# Reading a nanobody interface on a THUMP domain

The target is the THUMP domain of a probable tRNA sulfurtransferase from Lacticaseibacillus casei. The site spans two helices and their neighboring loops, where many aspartates lie among hydrophobic side chains. The binder is a nanobody of 118 residues.

Target sequence: DQVMARLSQVFGIQNFSPSIAVEKDMDKVHAVALQLMNETAPKGISYKVNTRRSDHDFALDTNAMNLDLGDYLTDKRPDLVVKMHQPDMILRVEVRREAIYLSTKT

Starting nanobody: ELQLVESGGGLVQAGGSLTVSCAASGFTISDYYMHWSRQAPGKERELVATILRRGSTDYADTVKGRFTISRDNAKNTLYLQMNSLKPEDTAMYYCARIDIKRGGKTYWGQGTQVTVSG

Predicted structure:
Amino acid sequence: DQVMARLSQVFGIQNFSPSIAVEKDMDKVHAVALQLMNETAPKGISYKVNTRRSDHDFALDTNAMNLDLGDYLTDKRPDLVVKMHQPDMILRVEVRREAIYLSTKT
Amino acid sequence: ELQLVESGGGLVQAGGSLTVSCAASGFTISDYYMHWSRQAPGKERELVATILRRGSTDYADTVKGRFTISRDNAKNTLYLQMNSLKPEDTAMYYCARIDIKRGGKTYWGQGTQVTVSG
Repeated sequence: DQVMARLSQVFGIQNFSPSIAVEKDMDKVHAVALQLMNETAPKGISYKVNTRRSDHDFALDTNAMNLDLGDYLTDKRPDLVVKMHQPDMILRVEVRREAIYLSTKT
Repeated sequence: ELQLVESGGGLVQAGGSLTVSCAASGFTISDYYMHWSRQAPGKERELVATILRRGSTDYADTVKGRFTISRDNAKNTLYLQMNSLKPEDTAMYYCARIDIKRGGKTYWGQGTQVTVSG
């Protein structure tokens, strides 16, 4: 997408997908996370899940969110390699009061 | 009807071990995120251990290495094995089912008392 390429060049930052807002239902979050990784993550690349929360009332904390999504993606994409230090890709997760936002960053 | 019934609490010497149990009914325990929390007198309830739907576990720093959360899906029962107990572990221990949808609620059991002396 030309817009994404221009934004990356202007800001001098790593490439990323647009954020997708997802209802705060973990089954729906799992489905969208998988779709996003299928569209953006080549076979066999390394990644990590990176969650931050501005909604501290959400039932799963940061560590639980990272583990839950990592478990799900390992089951559905066993080719991917979890790597905490300098992964090829980051699945970014932001838990806000209104929704959970997902994006990828390279 | 949904129920969570804790048992197995009691008096134990410091350095000892104890397992508490939570029998669940009205739902399948492995379909949900489950946790143990505790509340000591005069303190706020604190999260102790969580087990995720796929079986991964997470622990509070204060109990890591000493406590183990587990479940027996055939018995629909959640467990907390507590080793190397300290007087500061004295508390009412509660099991809970986490509702992962906005506006849902956490379902709590009645609790089981663990008292560590010495």

All structures and binding effects here are model predictions, and experiments might show something different. Residues are numbered sequentially along each chain, without an antibody numbering scheme. Each trial makes one mutation in the template, meaning the best nanobody so far, and is judged against it.

## 1. Asparagine in place of Gly104

Gly104, in the nanobody's CDR3 loop, has no lasting contact with the target. What happens when asparagine gives this position a side chain?

Predicted affinity is higher, and the variant becomes the template. Asn104 rests against target Phe58, while binder Lys101 gains a salt bridge to target Asp27. These contacts may contribute, but the benefit could also come simply from replacing glycine, whose flexibility makes a loop costly to hold in one shape.

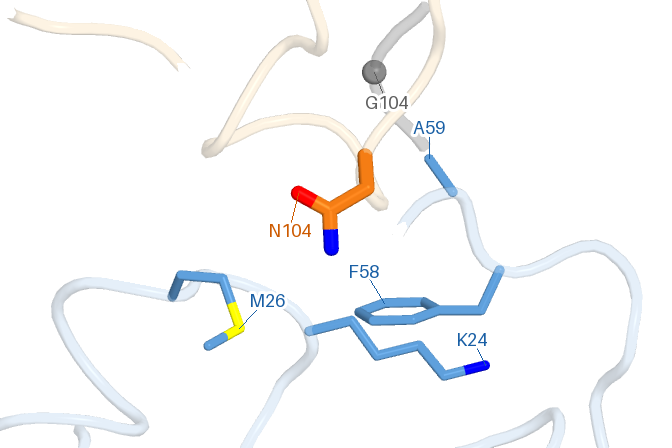
Asparagine (orange) in place of Gly104 (gray), with the old binder laid onto the new pose and target Lys24, Met26, Phe58 and Ala59 in blue. Here and below, any dashes link polar atoms that lie close in one sampled model; the text counts only contacts that most of the models share.

## 2. Leucine in place of Arg53

Arg53 in CDR2 forms a salt bridge with target Asp27. Can hydrophobic leucine serve here?

The variant scores far below the template. Leu53 finds no steady partner, although binder Ile100 picks up contact with target Met26. The likely cost is the lost charge pair, since leucine has nothing to offer a carboxylate.

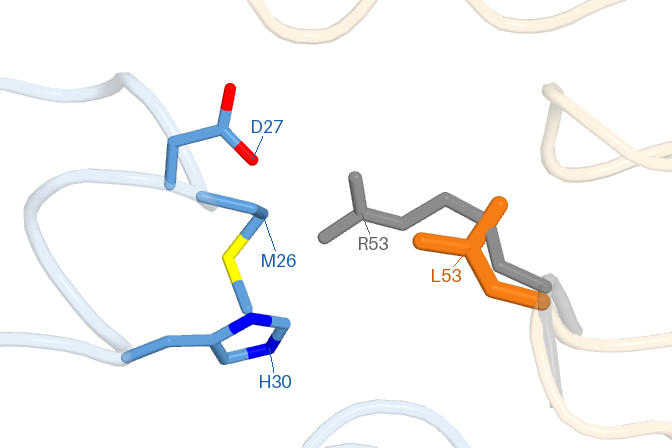
Leucine in place of Arg53, with target Met26, Asp27 and His30.

## 3. Proline in place of Ile100

The backbone of Ile100 in CDR3 hydrogen-bonds to the backbone of target Met26. How does proline, with its closed ring, fare in this position?

It outperforms the template in silico and is carried forward. Pro100 keeps the same hydrogen bond, so the contacts alone do not explain the gain. Proline restricts backbone rotation while its carbonyl remains free to accept a hydrogen bond, and it may hold the loop in a shape that suits the target.

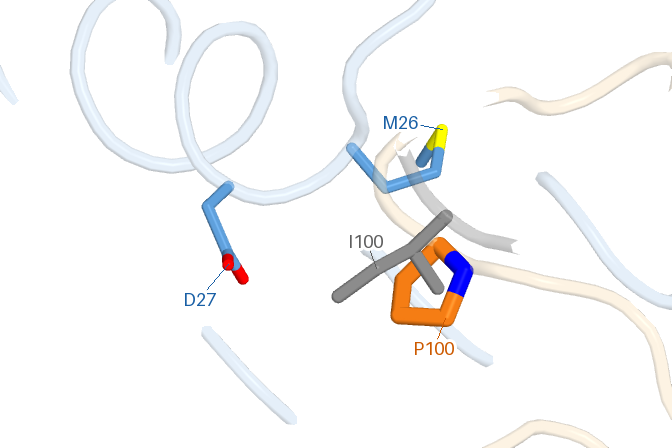
Proline in place of Ile100, beside target Met26 and Asp27.

## 4. Asparagine in place of Tyr33

Tyr33 in CDR1 lies against target Met26, Leu60 and Asp68, and hydrogen-bonds to that aspartate. What follows from using asparagine, a smaller polar residue?

Predicted affinity is far lower, and the nanobody can no longer be placed on the target with confidence. There are therefore no reliable new contacts to read. Asparagine probably lacks the surface and reach to combine hydrophobic packing with a hydrogen bond as tyrosine does.

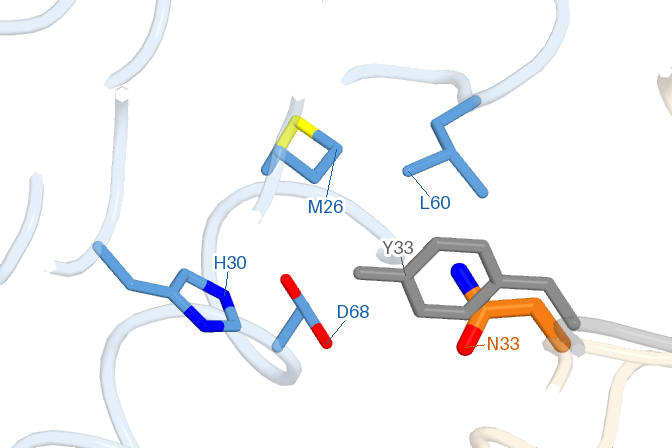
Asparagine in place of Tyr33, laid onto the earlier design's pose, with target Met26, His30, Leu60 and Asp68.

## 5. Tryptophan in place of Arg54

Arg54 in CDR2 runs along target Asp71 and Tyr72 and pairs with Asp75, while sitting near the like charge of target Lys76. How does a large, neutral ring compare?

The mutation is computed to be unfavorable. Trp54 still touches target Asp71 and Tyr72 and also reaches His30, but the salt bridge is gone. That pairing seems to be worth more than the added packing and the relief from repulsion together.

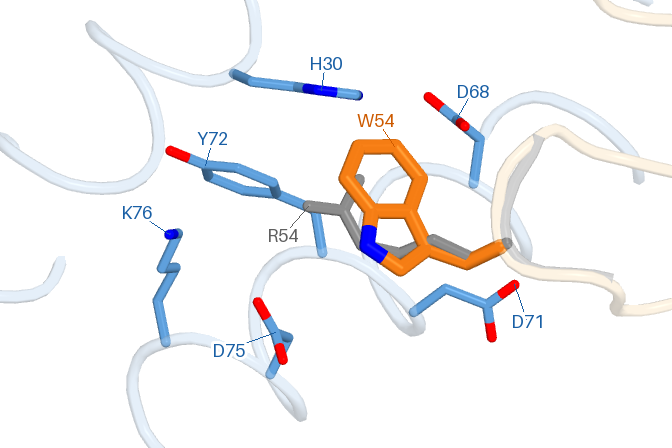
Tryptophan in place of Arg54, among target His30, Asp71, Tyr72, Asp75 and Lys76.

## 6. Valine in place of Thr106

Thr106 in CDR3 only grazes target Ala59. Valine has nearly the same shape, with a methyl where the hydroxyl was. Does the difference register?

The variant scores about level with the template, so threonine stays. Val106 brushes target Ala59 just as lightly, suggesting that this position is too peripheral for its polarity to matter much.

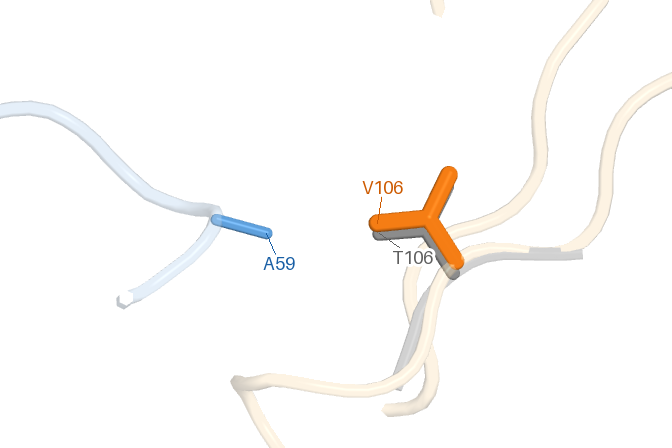
Valine in place of Thr106, near target Ala59.

## 7. Asparagine in place of Asp58

Binder Asp58 in CDR2 touches target Leu67 and lies near another negative charge, target Asp61. What does removing its charge while keeping its shape do?

Predicted affinity is essentially unchanged, and the template keeps aspartate. Asn58 retains the contact with target Leu67. Any repulsion between the aspartates appears to cost little, perhaps because it is screened by solvent.

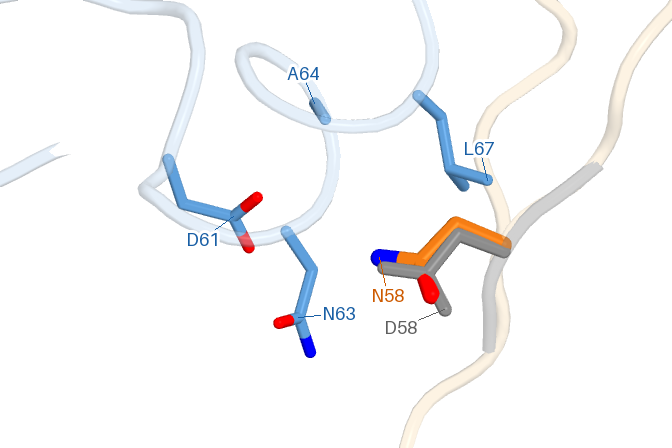
Asparagine in place of Asp58, with target Asp61, Asn63, Ala64 and Leu67.

## 8. Lysine in place of Asp58

The template still has Asp58 against target Leu67 and close to target Asp61. What if lysine reverses the charge?

This mutation is expected to hurt. Lys58 forms a salt bridge with target Asp61 and moves its packing from Leu67 to Asn63 and Ala64. The contacts do not readily explain the decline, though ordering and partly desolvating a flexible lysine may cost more than the bridge returns.

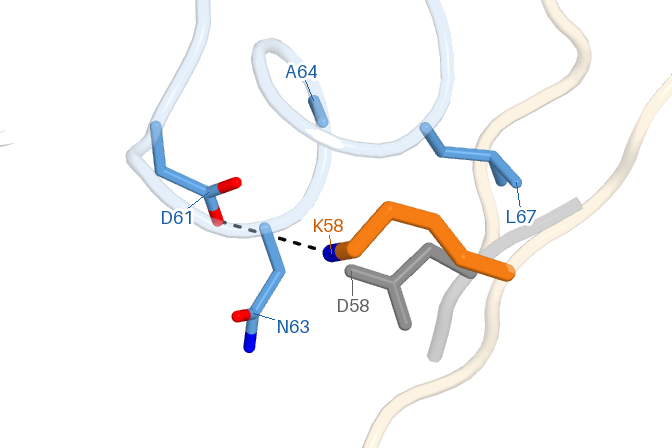
Lysine in place of Asp58, with target Asp61, Asn63, Ala64 and Leu67.

## 9. Proline in place of Gly103

Gly103 in CDR3 makes backbone hydrogen bonds with the backbones of target Lys24 and Ala59. What comes of exchanging the most flexible residue for the most constrained?

The variant scores above the template and replaces it. Pro103 keeps the bond to target Ala59 and loses the one to Lys24, consistent with proline having no amide hydrogen. Its ring nestles against target Lys24, Met26 and Phe58. That packing, along with a stiffer loop, plausibly outweighs the lost bond.

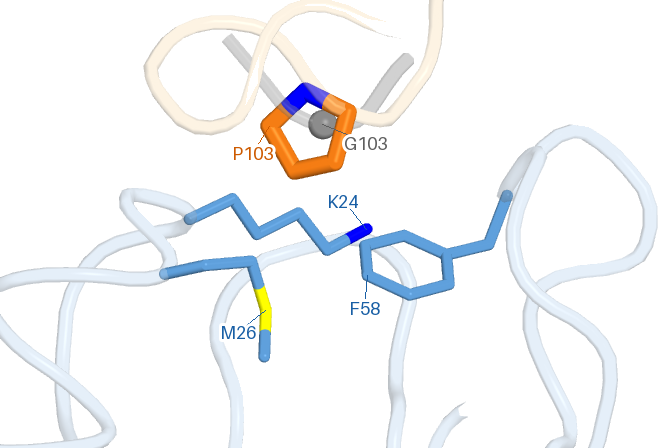
Proline in place of Gly103, beside target Lys24, Met26 and Phe58.

## 10. Asparagine in place of Tyr33

With Pro103 in the template, Tyr33 still contacts target Met26 and Leu60 and hydrogen-bonds to Asp68. Does asparagine behave differently in this setting?

It again underperforms in silico by a wide margin. The nanobody takes a different pose, in which Asn33 touches and hydrogen-bonds to target Asp71. The shift suggests that tyrosine helps fix the orientation of the whole binder, a role the altered CDR3 cannot take over.

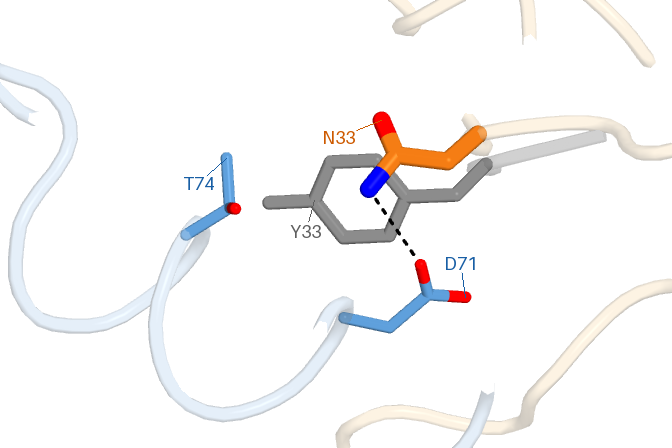
Asparagine in place of Tyr33, with the old binder laid onto the new pose and target Asp71 and Thr74 shown.

## 11. Isoleucine in place of Pro100

Pro100 meets target Met26 through a hydrogen bond between their backbones. What does returning to isoleucine do, now that position 103 is also proline?

Predicted affinity is much lower. Ile100 presses against target Met26, Phe58 and Leu60, and binder Asp58 gains a hydrogen bond to target Asn63. However, binder Lys101 loses its bridge to target Asp27, and Pro103 loses its packing against target Lys24 and Met26. Isoleucine may compete with Pro103 for the same patch and so displace the loop.

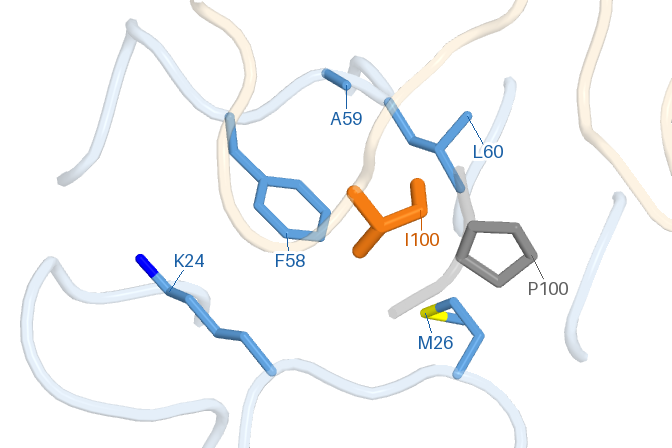
Isoleucine in place of Pro100, with the old binder laid onto the new pose, near target Lys24, Met26, Phe58 and Leu60.

## 12. Tryptophan in place of Ile98

Ile98 in CDR3 rests on target Ala59. How does the interface respond to a much larger hydrophobic side chain?

The mutation is computed to be strongly unfavorable. Trp98 reaches target Leu60 as well as Ala59, but binder Pro103 loses its contact with target Met26 and its backbone bond to Ala59. Binder Asn104 also gives up a hydrogen bond that it makes to target Asp55 in the template. The bulky ring probably pushes the rest of CDR3 out of position.

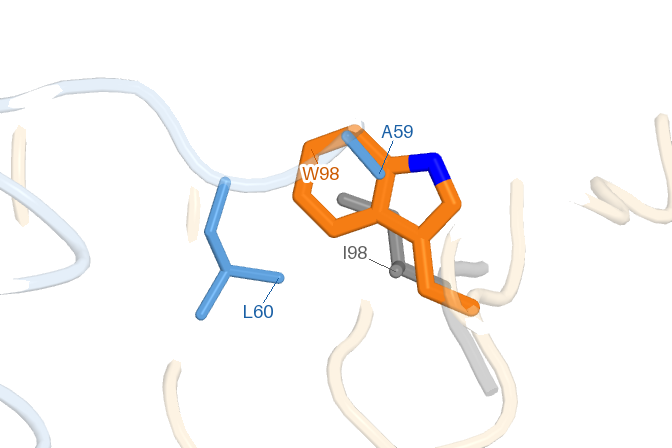
Tryptophan in place of Ile98, with target Ala59 and Leu60.

## 13. Threonine in place of Asn104

Asn104 hydrogen-bonds to target Asp55 and leans on target Phe58. Can the shorter, branched threonine stand in?

The two score about the same, and asparagine stays. Thr104 only skims target Lys24, Asp57, Phe58 and Ala59, and binder Lys101 loses its packing against target Asp25. Asparagine's particular contacts thus look dispensable, which supports the idea that the gain in trial 1 comes mainly from replacing glycine.

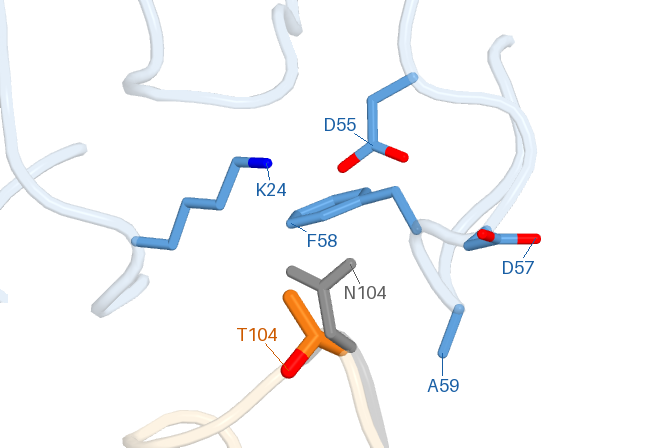
Threonine in place of Asn104, among target Lys24, Asp55, Asp57, Phe58 and Ala59.

## 14. Tryptophan in place of Pro100

Pro100 is compact and bonds to target Met26 through its backbone. What happens with tryptophan's broad ring here?

The variant scores far below the template. Trp100 keeps the backbone bond and adds packing and a hydrogen bond with target Asp27. Meanwhile, binder Lys101 loses its bridge to that aspartate, and Pro103 parts from target Met26. Isoleucine causes these same losses, so proline's value likely lies in how it positions its neighbors.

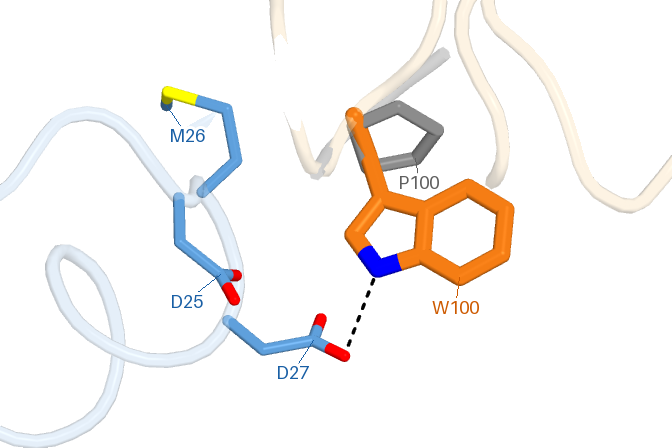
Tryptophan in place of Pro100, beside target Asp25, Met26 and Asp27.

## 15. Asparagine in place of Asp58

In the current template, binder Asp58 simply touches target Leu67. Does neutral asparagine make a difference in this context?

Predicted affinity holds about steady, and the mutation is not kept. Asn58 preserves the contact, while binder Lys101 loses its packing against target Asp25 at no evident cost. A negative charge at position 58 again seems unnecessary.

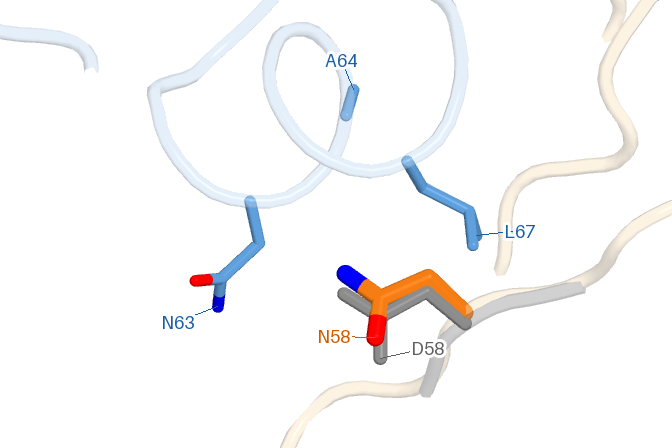
Asparagine in place of Asp58, near target Asn63, Ala64 and Leu67.

## 16. Glutamate in place of Asp58

Glutamate keeps the charge of binder Asp58 but extends it by one carbon. How does that suit a position resting on target Leu67?

The mutation is computed to be roughly neutral, leaving the template as it is. Glu58 lies against target Asn63 instead. This surface apparently accepts either arrangement, so leaving target Leu67 is unlikely to be the whole explanation for lysine's result in trial 8.

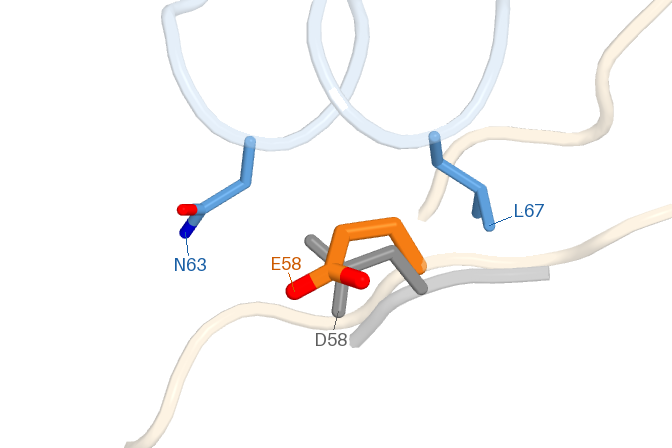
Glutamate in place of Asp58, with target Asn63 and Leu67.

## 17. Arginine in place of Ser56

Ser56 in CDR2 hydrogen-bonds to target Asp71. What is the effect of offering that aspartate a full positive charge?

The variant performs on a par with the template in silico, and serine remains. Arg56 forms a salt bridge with target Asp71 and lies along it and Leu67, while binder Asn104 gains a hydrogen bond to target Lys24. The cost of immobilizing a long, well-solvated side chain may cancel these additions.

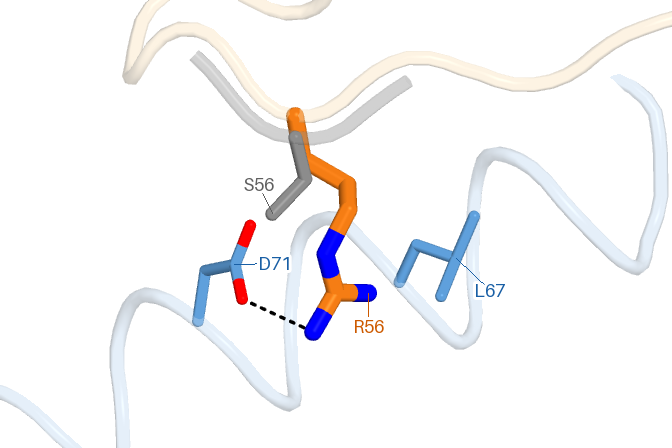
Arginine in place of Ser56, beside target Leu67 and Asp71.

## 18. Tyrosine in place of Arg53

Binder Arg53 still pairs with target Asp27. Tyrosine is uncharged but can donate a hydrogen bond. How does it compare?

The mutation is expected to hurt greatly. Tyr53 hydrogen-bonds to target Asp27 and His30 and rests against the histidine. Elsewhere, binder Arg54 is no longer close to target Lys76, and binder Lys101 loses its bridge to target Asp25. Since leucine and tyrosine both fall far short, the positive charge is probably what matters at position 53.

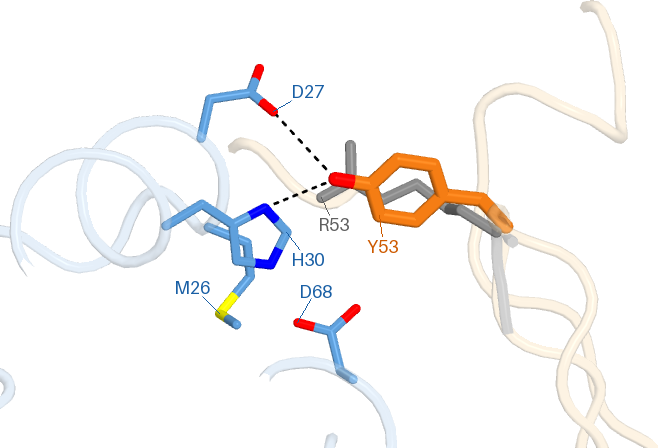
Tyrosine in place of Arg53, among target Met26, Asp27, His30 and Asp68.

## What the target asks of a binder

The best design of the series carries proline in place of Ile100, proline in place of Gly103 and asparagine in place of Gly104. It scores far above the starting nanobody, and its interface is predicted with confidence.

Final nanobody: ELQLVESGGGLVQAGGSLTVSCAASGFTISDYYMHWSRQAPGKERELVATILRRGSTDYADTVKGRFTISRDNAKNTLYLQMNSLKPEDTAMYYCARIDPKRPNKTYWGQGTQVTVSG

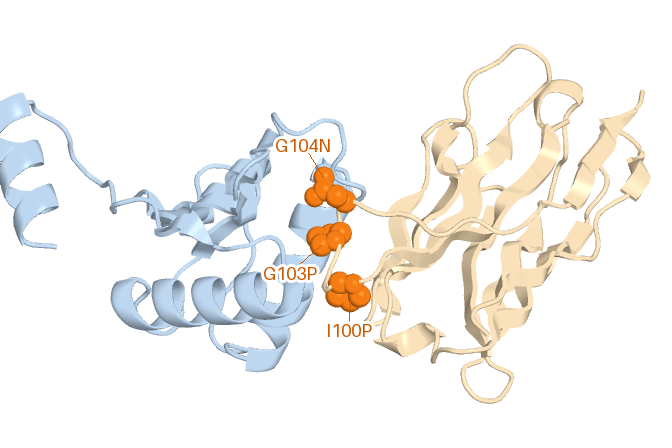
The final complex, with the target in pale blue, the binder in pale orange and the side chains that differ from the start as orange spheres.

The predictions favor tyrosine at binder position 33, spanning target Met26, Leu60 and Asp68, and arginines at 53 and 54, paired with target Asp27 and Asp75. In CDR3 they favor prolines at 100 and 103, which appear to hold the loop against the backbone of target Met26 and Ala59 while binder Lys101 reaches target Asp25 and Asp27. Isoleucine suits position 98, and either asparagine or threonine serves at 104.

Other binder positions allow more choice: serine or arginine at 56, aspartate, asparagine or glutamate at 58, and threonine or valine at 106. The predictions argue against shrinking Tyr33, removing the charge at 53 or 54, placing lysine at 58, or adding bulk at 98 or 100. On this target, they favor preserving the fit of the whole CDR3 loop over winning extra contacts for a single side chain.